# Fitting a helical minibinder to a bacterial DUF1802 protein

Prolines, alanines, serines and threonines offer a binder only short side chains to grip, and they make up much of this site on a bacterial DUF1802 family protein. An 88-residue minibinder had to cover those small nonpolar surfaces while accommodating the hydroxyls and arginines among them.

Target sequence: MTQGFKELSSVCQAIASGRQSVLLRKAGLRESTAESVFQAKSFYLLPTLYHEKGSKSVTPDFSISLRVEIIRAGDLLDWSHIEKILPLTAYHPPTIREHFDSRNEHLLHFAHIRAFALSPIWQLPHTPALSGCRSWFDLPSPPAQITETAVPETSTIRQIAQLLP

Starting binder: MRKLTRKEELEYQLKAAEFFIEGFEEAAGQPKFLKYLKQDFQEKIVEIARALEIKDPEAMKERVKSMDPEELEKFIKEIIEIIKKELQ

In silico complex, binder last:
């Protein structure tokens, strides 16, 4: 099944450039592990605009530029550790701190990912099925003409791999 | 949600800017990834300009868009030095 995962457009750009190779999330009340939060091993990133300043309020079509594969997932239990990772991401640190602290649980779940750039970019119309305050969405099959190129392993990607527990 | 102090914001932006210097060198000869790096930096420079309190931060996006690779590398190095001075 083709899976989509909503992520900030700024994060998607950092992943495509080889700057960022980690996804961070906080489990909901019924999710207790990184495996339950990161439900698929391979998925497409659906860029969202709601955290980007200056973006219009219109819900534009998705420009899907990336497929990612989870290399591994786990937990981050120490804010001082997360603090070292954050500069190598496009995440907004106060937002991540709020998630880390939520429900007084003091943890985040991570996925260390490998990314593949799509050519051409997959233009996916926005539909009601792709709306909502959730991360995971079922997608149609990608267009057959799309090819993939692995995002190069940069020194920053290697640094993130070494900082992750 | 607690806002970052200006110092904290600049420390994060410095790390990001330093990536771009290495990133452009590592992507040499790979036009697709050079394009992605430039696109990533076009958005990042707006954040940096706001943190540095530069007038009209959005104009920096268009300025970066018009730069060739040599101009861009020089510009990023200048931005890094400005951030470092602000952090002293």
């Amino acid at each position: 099944m083709t899976q989509g995962f909503k992520e900030l457009s700024s994060v998607c750009q950092a992943i495509a450039s080889g700057r960022q190779s980690v996804l961070l999330r906080k489990a909901g009340l019924r999710e207790s592990t990184a495996e339950s939060v990161f439900q698929a091993k391979s998925f497409y990133l659906l860029p969202t605009l709601y955290h980007e300043k200056g973006s219009k309020s219109v819900t534009p079509d998705f420009s899907i530029s990336l497929r990612v594969e989870i290399i591994r997932a786990g937990d981050l239990l120490d804010w001082s550790h997360i603090e070292k990772i954050l500069p190598l991401t496009a995440y907004h640190p106060p937002t991540i701190r709020e998630h880390f602290d939520s429900r007084n649980e003091h943890l985040l779940h991570f996925a260390h990912i490998r990314a593949f750039a799509l050519s051409p970019i997959w233009q996916l119309p926005h539909t009601p099925a792709l709306s909502g305050c959730r991360s995971w969405f079922d997608l149609p099959s990608p267009p057959a003409q799309i090819t993939e190129t692995a995002v190069p392993e940069t020194s920053t990607i290697r640094q993130i791999a070494q900082l992750l527990p | 949600m607690r806002k970052l102090t200006r110092k904290e914001e600049l420390e994060y932006q410095l790390k990001a800017a330093e990536f771009f210097i290495e990133g452009f060198e590592e992507a040499a000869g790979q036009p697709k990834f050079l394009k992605y790096l430039k696109q990533d930096f076009q958005e990042k420079i707006v954040e940096i300009a706001r943190a540095l309190e530069i007038k009209d931060p959005e104009a920096m996006k268009e300025r970066v868009k018009s730069m060739d690779p040599e101009e861009l590398e020089k510009f990023i190095k200048e931005i890094i030095e400005i951030i470092k001075k602000e952090l002293q």

All structures and binding effects here were computed, not measured, and could be mistaken. Each candidate was built on the best design so far and compared with it.

## The second helix and its neighbors

The first candidate carried Glu43→Asn, at a position in the binder's second helix that grazed target Gln13. It was predicted to be tolerated, with no real gain, and was not kept. Asn43 hydrogen-bonded to Gln13, but binder Glu26 lost a bond to the backbone of target Ser155, perhaps offsetting the benefit.

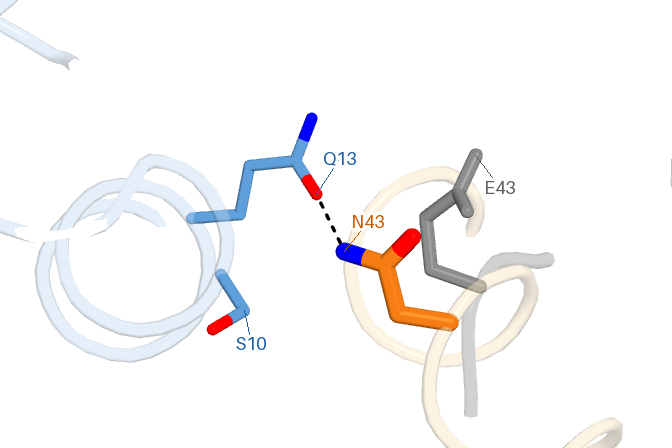
Glu43→Asn near target Ser10 and Gln13, with the old side chain in gray, the new one in orange and target residues in blue. Throughout, dashed lines are the polar contacts of just the one model drawn; the text follows the consensus of the predictions, so the two can differ.

Phe33→Pro replaced a ring that rested on target Ala117, Thr149, Val151 and Pro152. This was expected to reduce affinity sharply, and no reliable binding mode emerged. Proline covers less surface and lacks the backbone NH that a helix uses, so both packing and fold may have suffered.

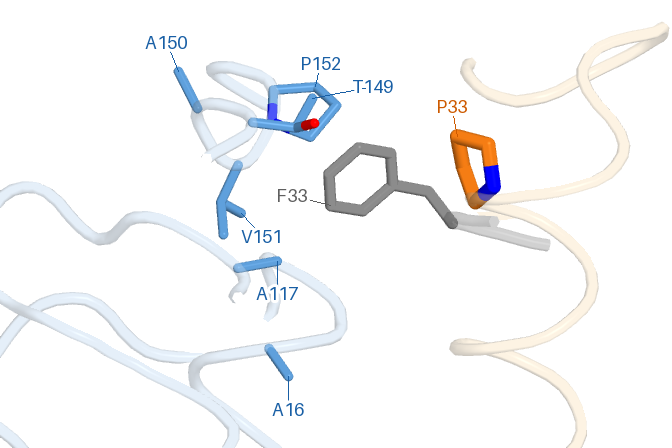
Phe33→Pro laid onto the earlier pose, by target Ala117, Thr149, Val151 and Pro152.

Next came Lys15→Phe/Glu43→Asn. Lys15, in the first helix, lay against target Pro87, while Glu43 skimmed Gln13. The pair was predicted to be very damaging and left the binder's placement uncertain. Since Asn43 alone had been neutral, suspicion falls on the rigid ring replacing a flexible lysine.

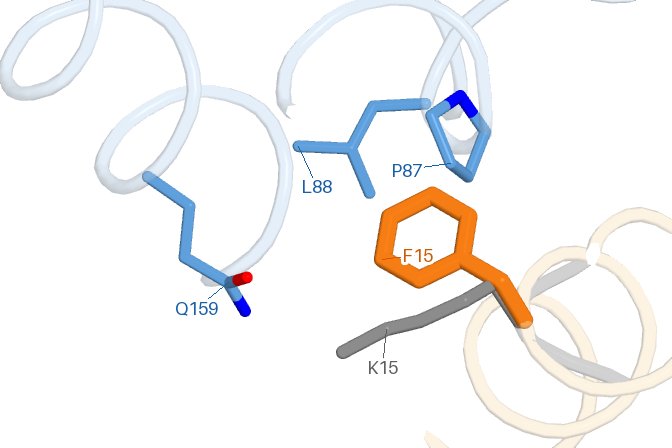
Lys15→Phe laid onto the earlier pose, near target Pro87, Leu88 and Gln159.

## Aromatic side chains across the interface

Leu4→Phe/Phe19→Trp/Tyr36→Trp enlarged three binder residues. Leu4, in the opening loop, touched target Pro93 and Pro94; Phe19 met Gly18, Arg19, Thr154 and Thr156; and Tyr36 covered Ala16, Ser17 and Ala117. A large drop in affinity was expected, with no convincing complex. Crowding is plausible, though no single substitution can be blamed.

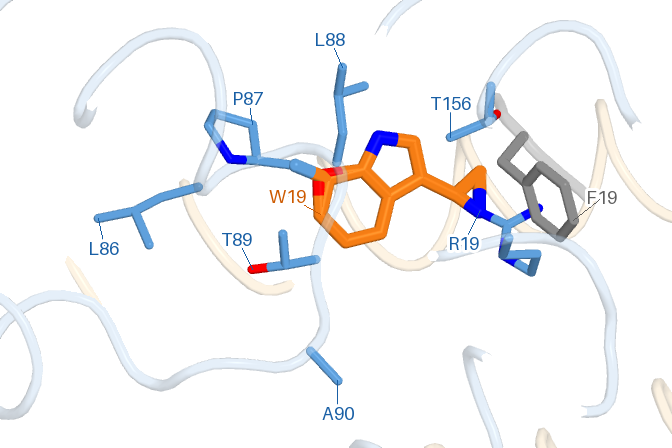
Phe19→Trp among target Arg19, Pro87, Leu88 and Thr156.

Gln30→Trp/Glu43→Tyr put rings at two peripheral positions, where loop residue Gln30 brushed target Pro152 and Glu43 brushed Gln13. The prediction was again severely damaging. Without a dependable pose, there were no contacts to explain why.

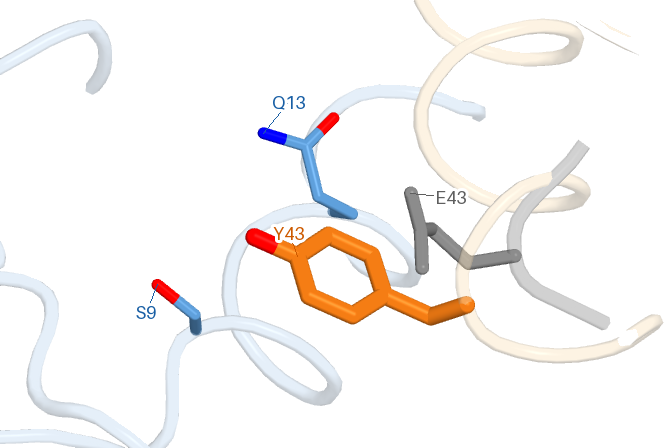
Glu43→Tyr beside target Ser9 and Gln13.

Tyr12→Phe removed just a hydroxyl from a first-helix ring nestled against target Leu86, Pro87 and Pro93. Predicted affinity fell steeply, and the binder found no clear placement. The hydroxyl apparently mattered, although the starting contacts showed no hydrogen bond to account for it.

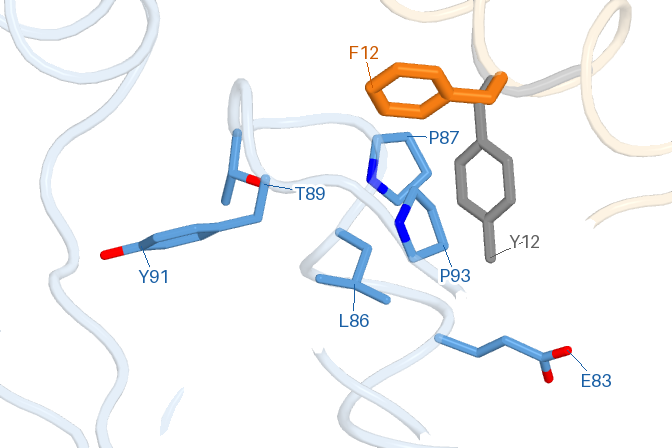
Tyr12→Phe laid onto the earlier pose, near target Leu86, Pro87 and Pro93.

## Along the first helix

Ala27→Ile enlarged a binder residue that had no consistent contact with the target. It was expected to enhance affinity greatly, and this became the best design so far. Ile27 reached target Pro152 and Thr154, probably filling an empty space with its branched hydrocarbon. Contacts shifted elsewhere too: binder Ala16 and Phe19 gained target Pro87, Phe19 gained Leu88 but left Gly18, and binder Leu4 left Pro93 and Pro94.

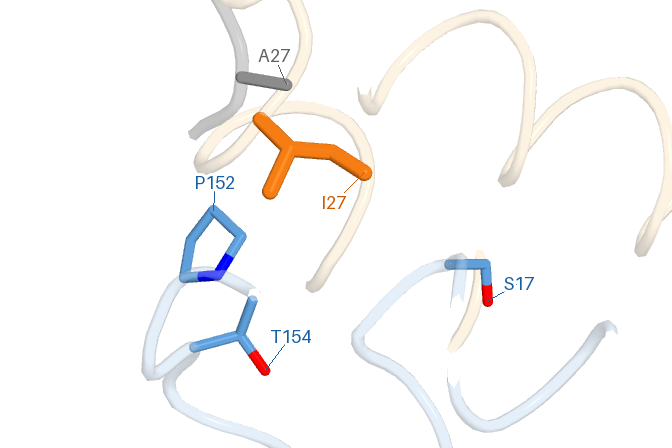
Ala27→Ile near target Ser17, Pro152 and Thr154.

Phe19→Leu trimmed the ring that now lay on target Pro87, Leu88 and Thr156. This was predicted to be damaging. Leu19 held only Leu88, and binder Glu22 lost a hydrogen bond to target Gln159. Leucine seemingly gave up packing while offering no polar interaction in return.

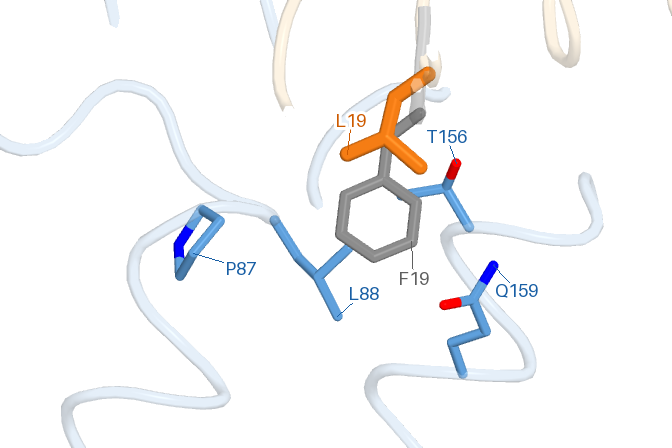
Phe19→Leu beside target Pro87, Leu88, Thr156 and Gln159.

Tyr12→Trp/Phe19→Gln/Phe33→Ile changed the binder's rings on target Leu86/Pro87/Pro93, on Pro87/Leu88/Thr156 and on the patch around Val151, respectively. Together they were expected to reduce affinity drastically, and no trustworthy pose remained. Reshaping three packing sites at once may have been too much, but their effects cannot be separated.

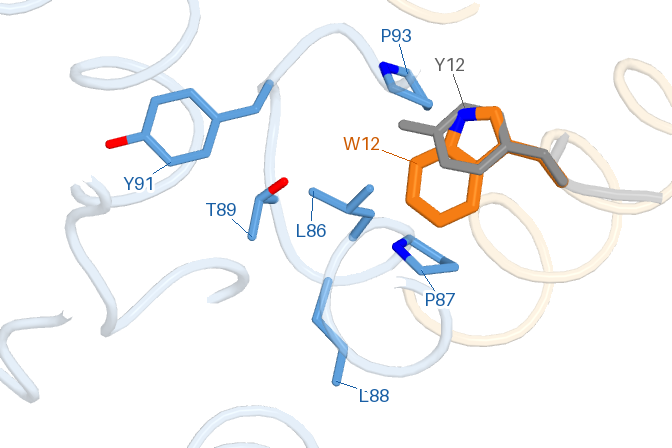
Tyr12→Trp laid onto the earlier pose, by target Leu86, Pro87 and Pro93.

Glu26→Asn shortened and neutralized a side chain that touched target Thr154, hydrogen-bonded to Ser155 and its backbone, and formed a salt bridge with Arg158. The substitution was predicted to be highly damaging. Asn26 preserved the packing and hydrogen bonds but not the salt bridge, which suggests that the negative charge mattered.

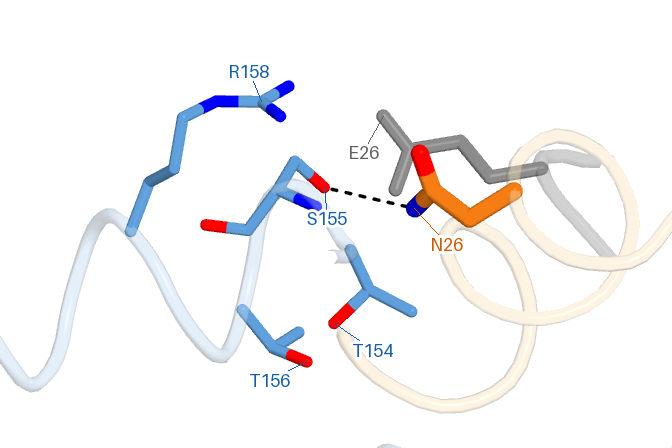
Glu26→Asn near target Thr154, Ser155 and Arg158.

In Phe19→Ser/Phe20→His/Gln39→Met, the outgoing residues were Phe19 on target Pro87, Leu88 and Thr156, Phe20 against Arg19, and the second helix's Gln39 at the edge of Gln13. The combination was predicted to be advantageous and was carried forward with Ile27.

Binder Ser19 and His20 both hydrogen-bonded to target Arg19, Ser19 made a backbone hydrogen bond to Thr156, and Met39 settled against Gln13. Binder Tyr12 also gained a hydrogen bond to the backbone of target Leu86. Polar partners may suit the arginine better than phenyl rings did, though the credit belongs to the set.

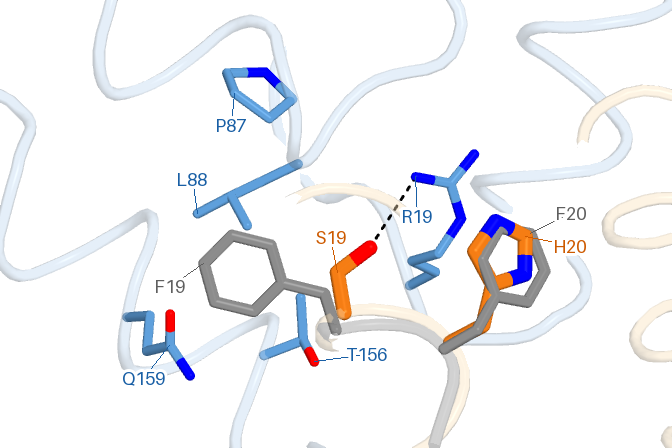
Phe19→Ser/Phe20→His near target Arg19, Leu88 and Thr156.

## The patch around target Val151 and the proline contacts

Lys15→Leu/Phe33→Pro altered the binder's contacts with target Pro87 and with Ala117, Thr149, Val151 and Pro152. A major loss of affinity was expected, and the complex could not be placed reliably. Pro33 had been very damaging alone, so this says little about Leu15.

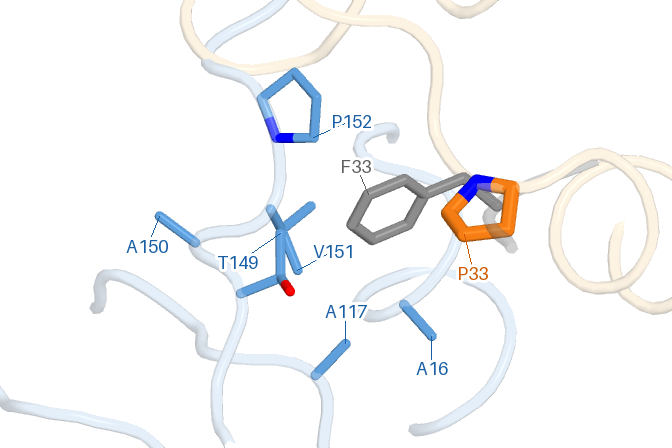
Lys15's partner substitution, Phe33→Pro, laid onto the earlier pose by target Ala117, Val151 and Pro152.

Tyr12→Phe/Phe33→Pro removed the hydroxyl now bonded to target Leu86, along with the ring on the Val151 patch. This too was predicted to be severely damaging. The binder moved, with Phe12 on target Pro128 and Pro33 on His99, probably because both original footholds had been disturbed.

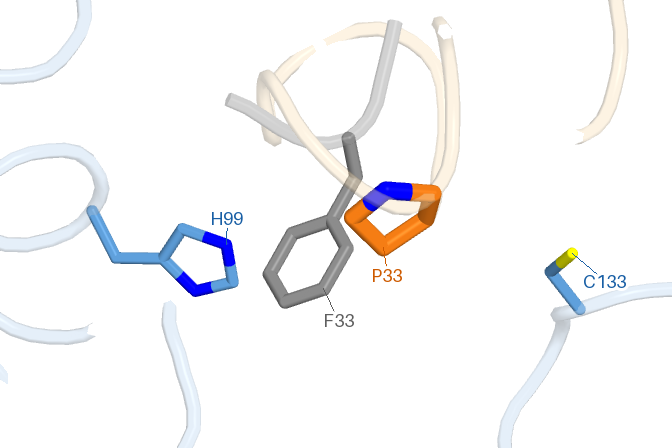
Phe33→Pro near target His99 and Cys133, with the old binder laid onto the new pose.

Another candidate combined Met1→Asn/Phe33→Leu/Tyr36→His. Met1 had touched target Arg97, Phe33 the Val151 patch, and Tyr36 target Ala16, Ser17 and Ser65. The modelled affinity dropped heavily, with no settled pose. Shrinking neighboring rings on the second helix may have stripped away too much packing, though Asn1 could have contributed.

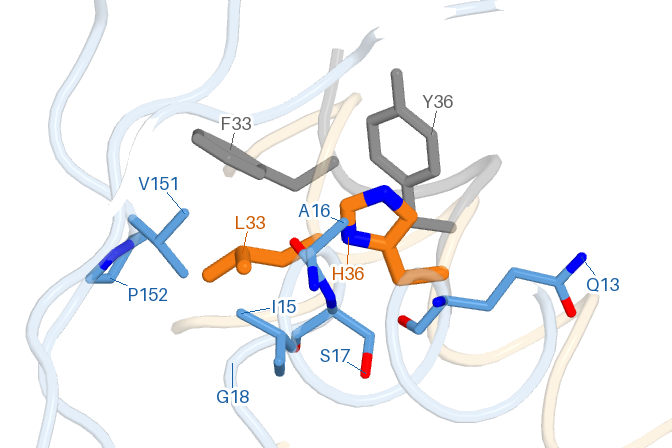
Phe33→Leu/Tyr36→His laid onto the earlier pose, near target Ala16, Ser17, Val151 and Pro152.

Phe33→Asn/Tyr36→Asp swapped those same rings, on the Val151 patch and target Ala16, Ser17 and Ser65, for short polar groups. The result was expected to reduce affinity greatly. In a different pose, Asn33 only grazed target His99 and Cys133, and Asp36 met Tyr50. The second helix had presumably lost its nonpolar grip.

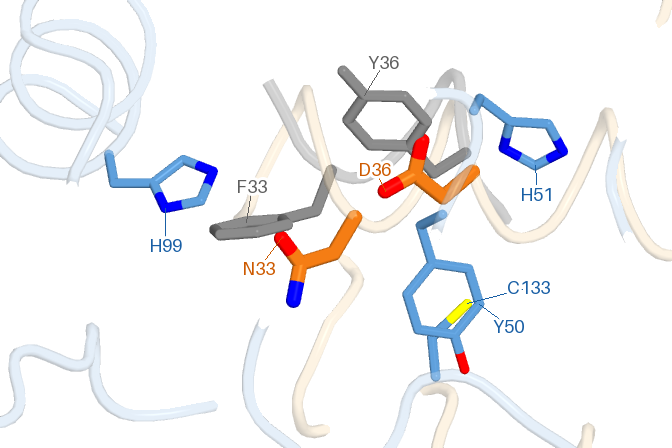
Phe33→Asn/Tyr36→Asp near target Tyr50, His99 and Cys133, with the old binder laid onto the new pose.

## Around target Gly18 and Ala16

Gly23→Val/Glu43→Asn changed a first-helix glycine that hardly reached target Thr154, Ser155 and Thr156, plus the glutamate skimming Gln13. The pair was expected to enhance affinity and became the best design so far.

Val23 packed against target Gly18, Arg19 and Thr154, and Asn43 hydrogen-bonded to Gln13. Binder Ser19 let go of target Arg19 and traded its backbone bond to Thr156 for one from its side chain. Valine filling a gap is the likelier source of the gain, since Asn43 had been neutral earlier, but it was never tested alone.

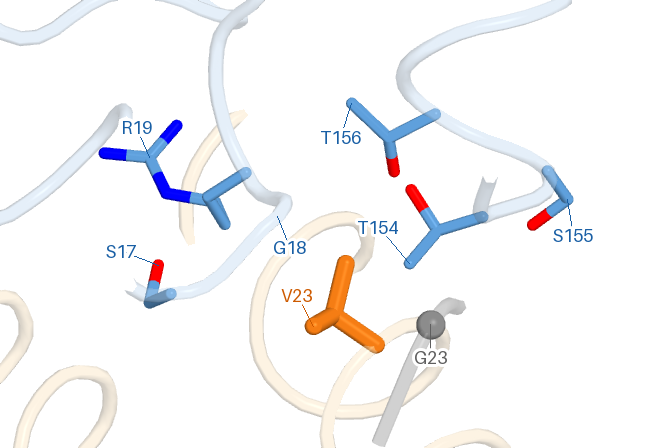
Gly23→Val among target Gly18, Arg19 and Thr154.

Phe33→Asn by itself replaced the ring on target Ala117, Thr149, Val151 and Pro152. It was predicted to be damaging, though less so than the earlier candidates altering this position. Asn33 kept Pro152 and hydrogen-bonded to the backbone of target Ala16, which apparently did not repay the lost packing.

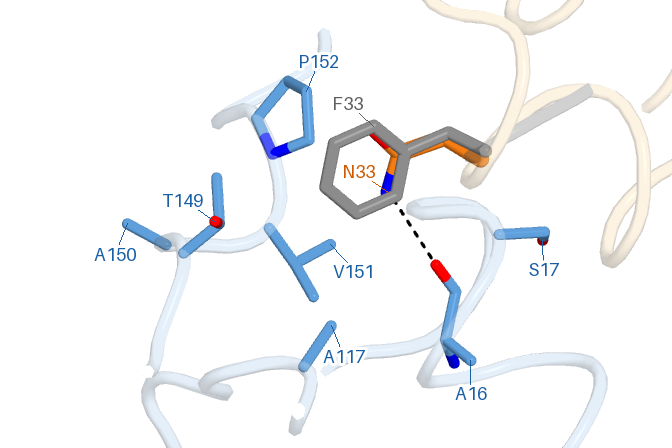
Phe33→Asn near target Ala16, Ala117, Thr149, Val151 and Pro152.

## What the target favors

The best design overall carried Phe19→Ser/Phe20→His/Gly23→Val/Ala27→Ile/Gln39→Met/Glu43→Asn. It was predicted to bind far better than the start, with a confidently modelled interface.

Final binder: MRKLTRKEELEYQLKAAESHIEVFEEIAGQPKFLKYLKMDFQNKIVEIARALEIKDPEAMKERVKSMDPEELEKFIKEIIEIIKKELQ

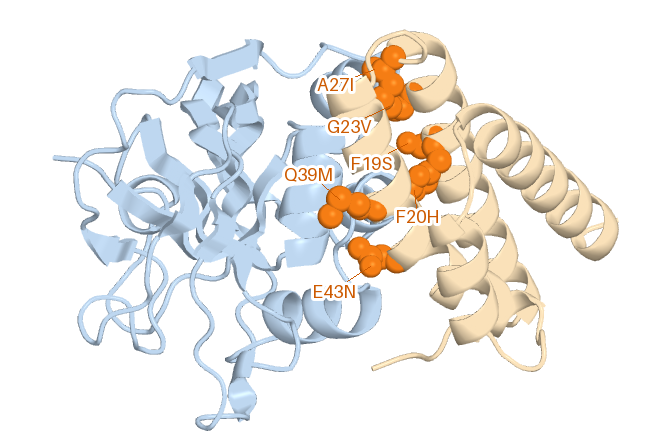
The final complex, with the target in pale blue, the binder in pale orange and side chains that differ from the start as orange spheres.

The predictions favor keeping binder Tyr12, hydroxyl included, against target Leu86, Pro87 and Pro93, and Phe33 across Ala117, Thr149, Val151 and Pro152. Branched nonpolar side chains suit binder positions 27 and 23, near target Pro152 and Thr154, with the clearest evidence for Ile27. Binder Glu26 is best left acidic beside target Ser155, although its salt bridge to Arg158 was absent from the final model.

Binder Ser19 and His20 supplied hydrogen bonds to target Thr156 and Arg19, and Met39 and Asn43 engaged Gln13, but these helped only in combinations. Binder Asp40, which paired with target Arg19, was never varied, while Lys15 and Tyr36 were changed only alongside other residues.

The predictions argue against proline or a small polar residue at binder position 33, leucine in place of Phe19, and adding several bulky rings at once. They favor filling gaps with modest hydrocarbon side chains while keeping the rings at positions 12 and 33.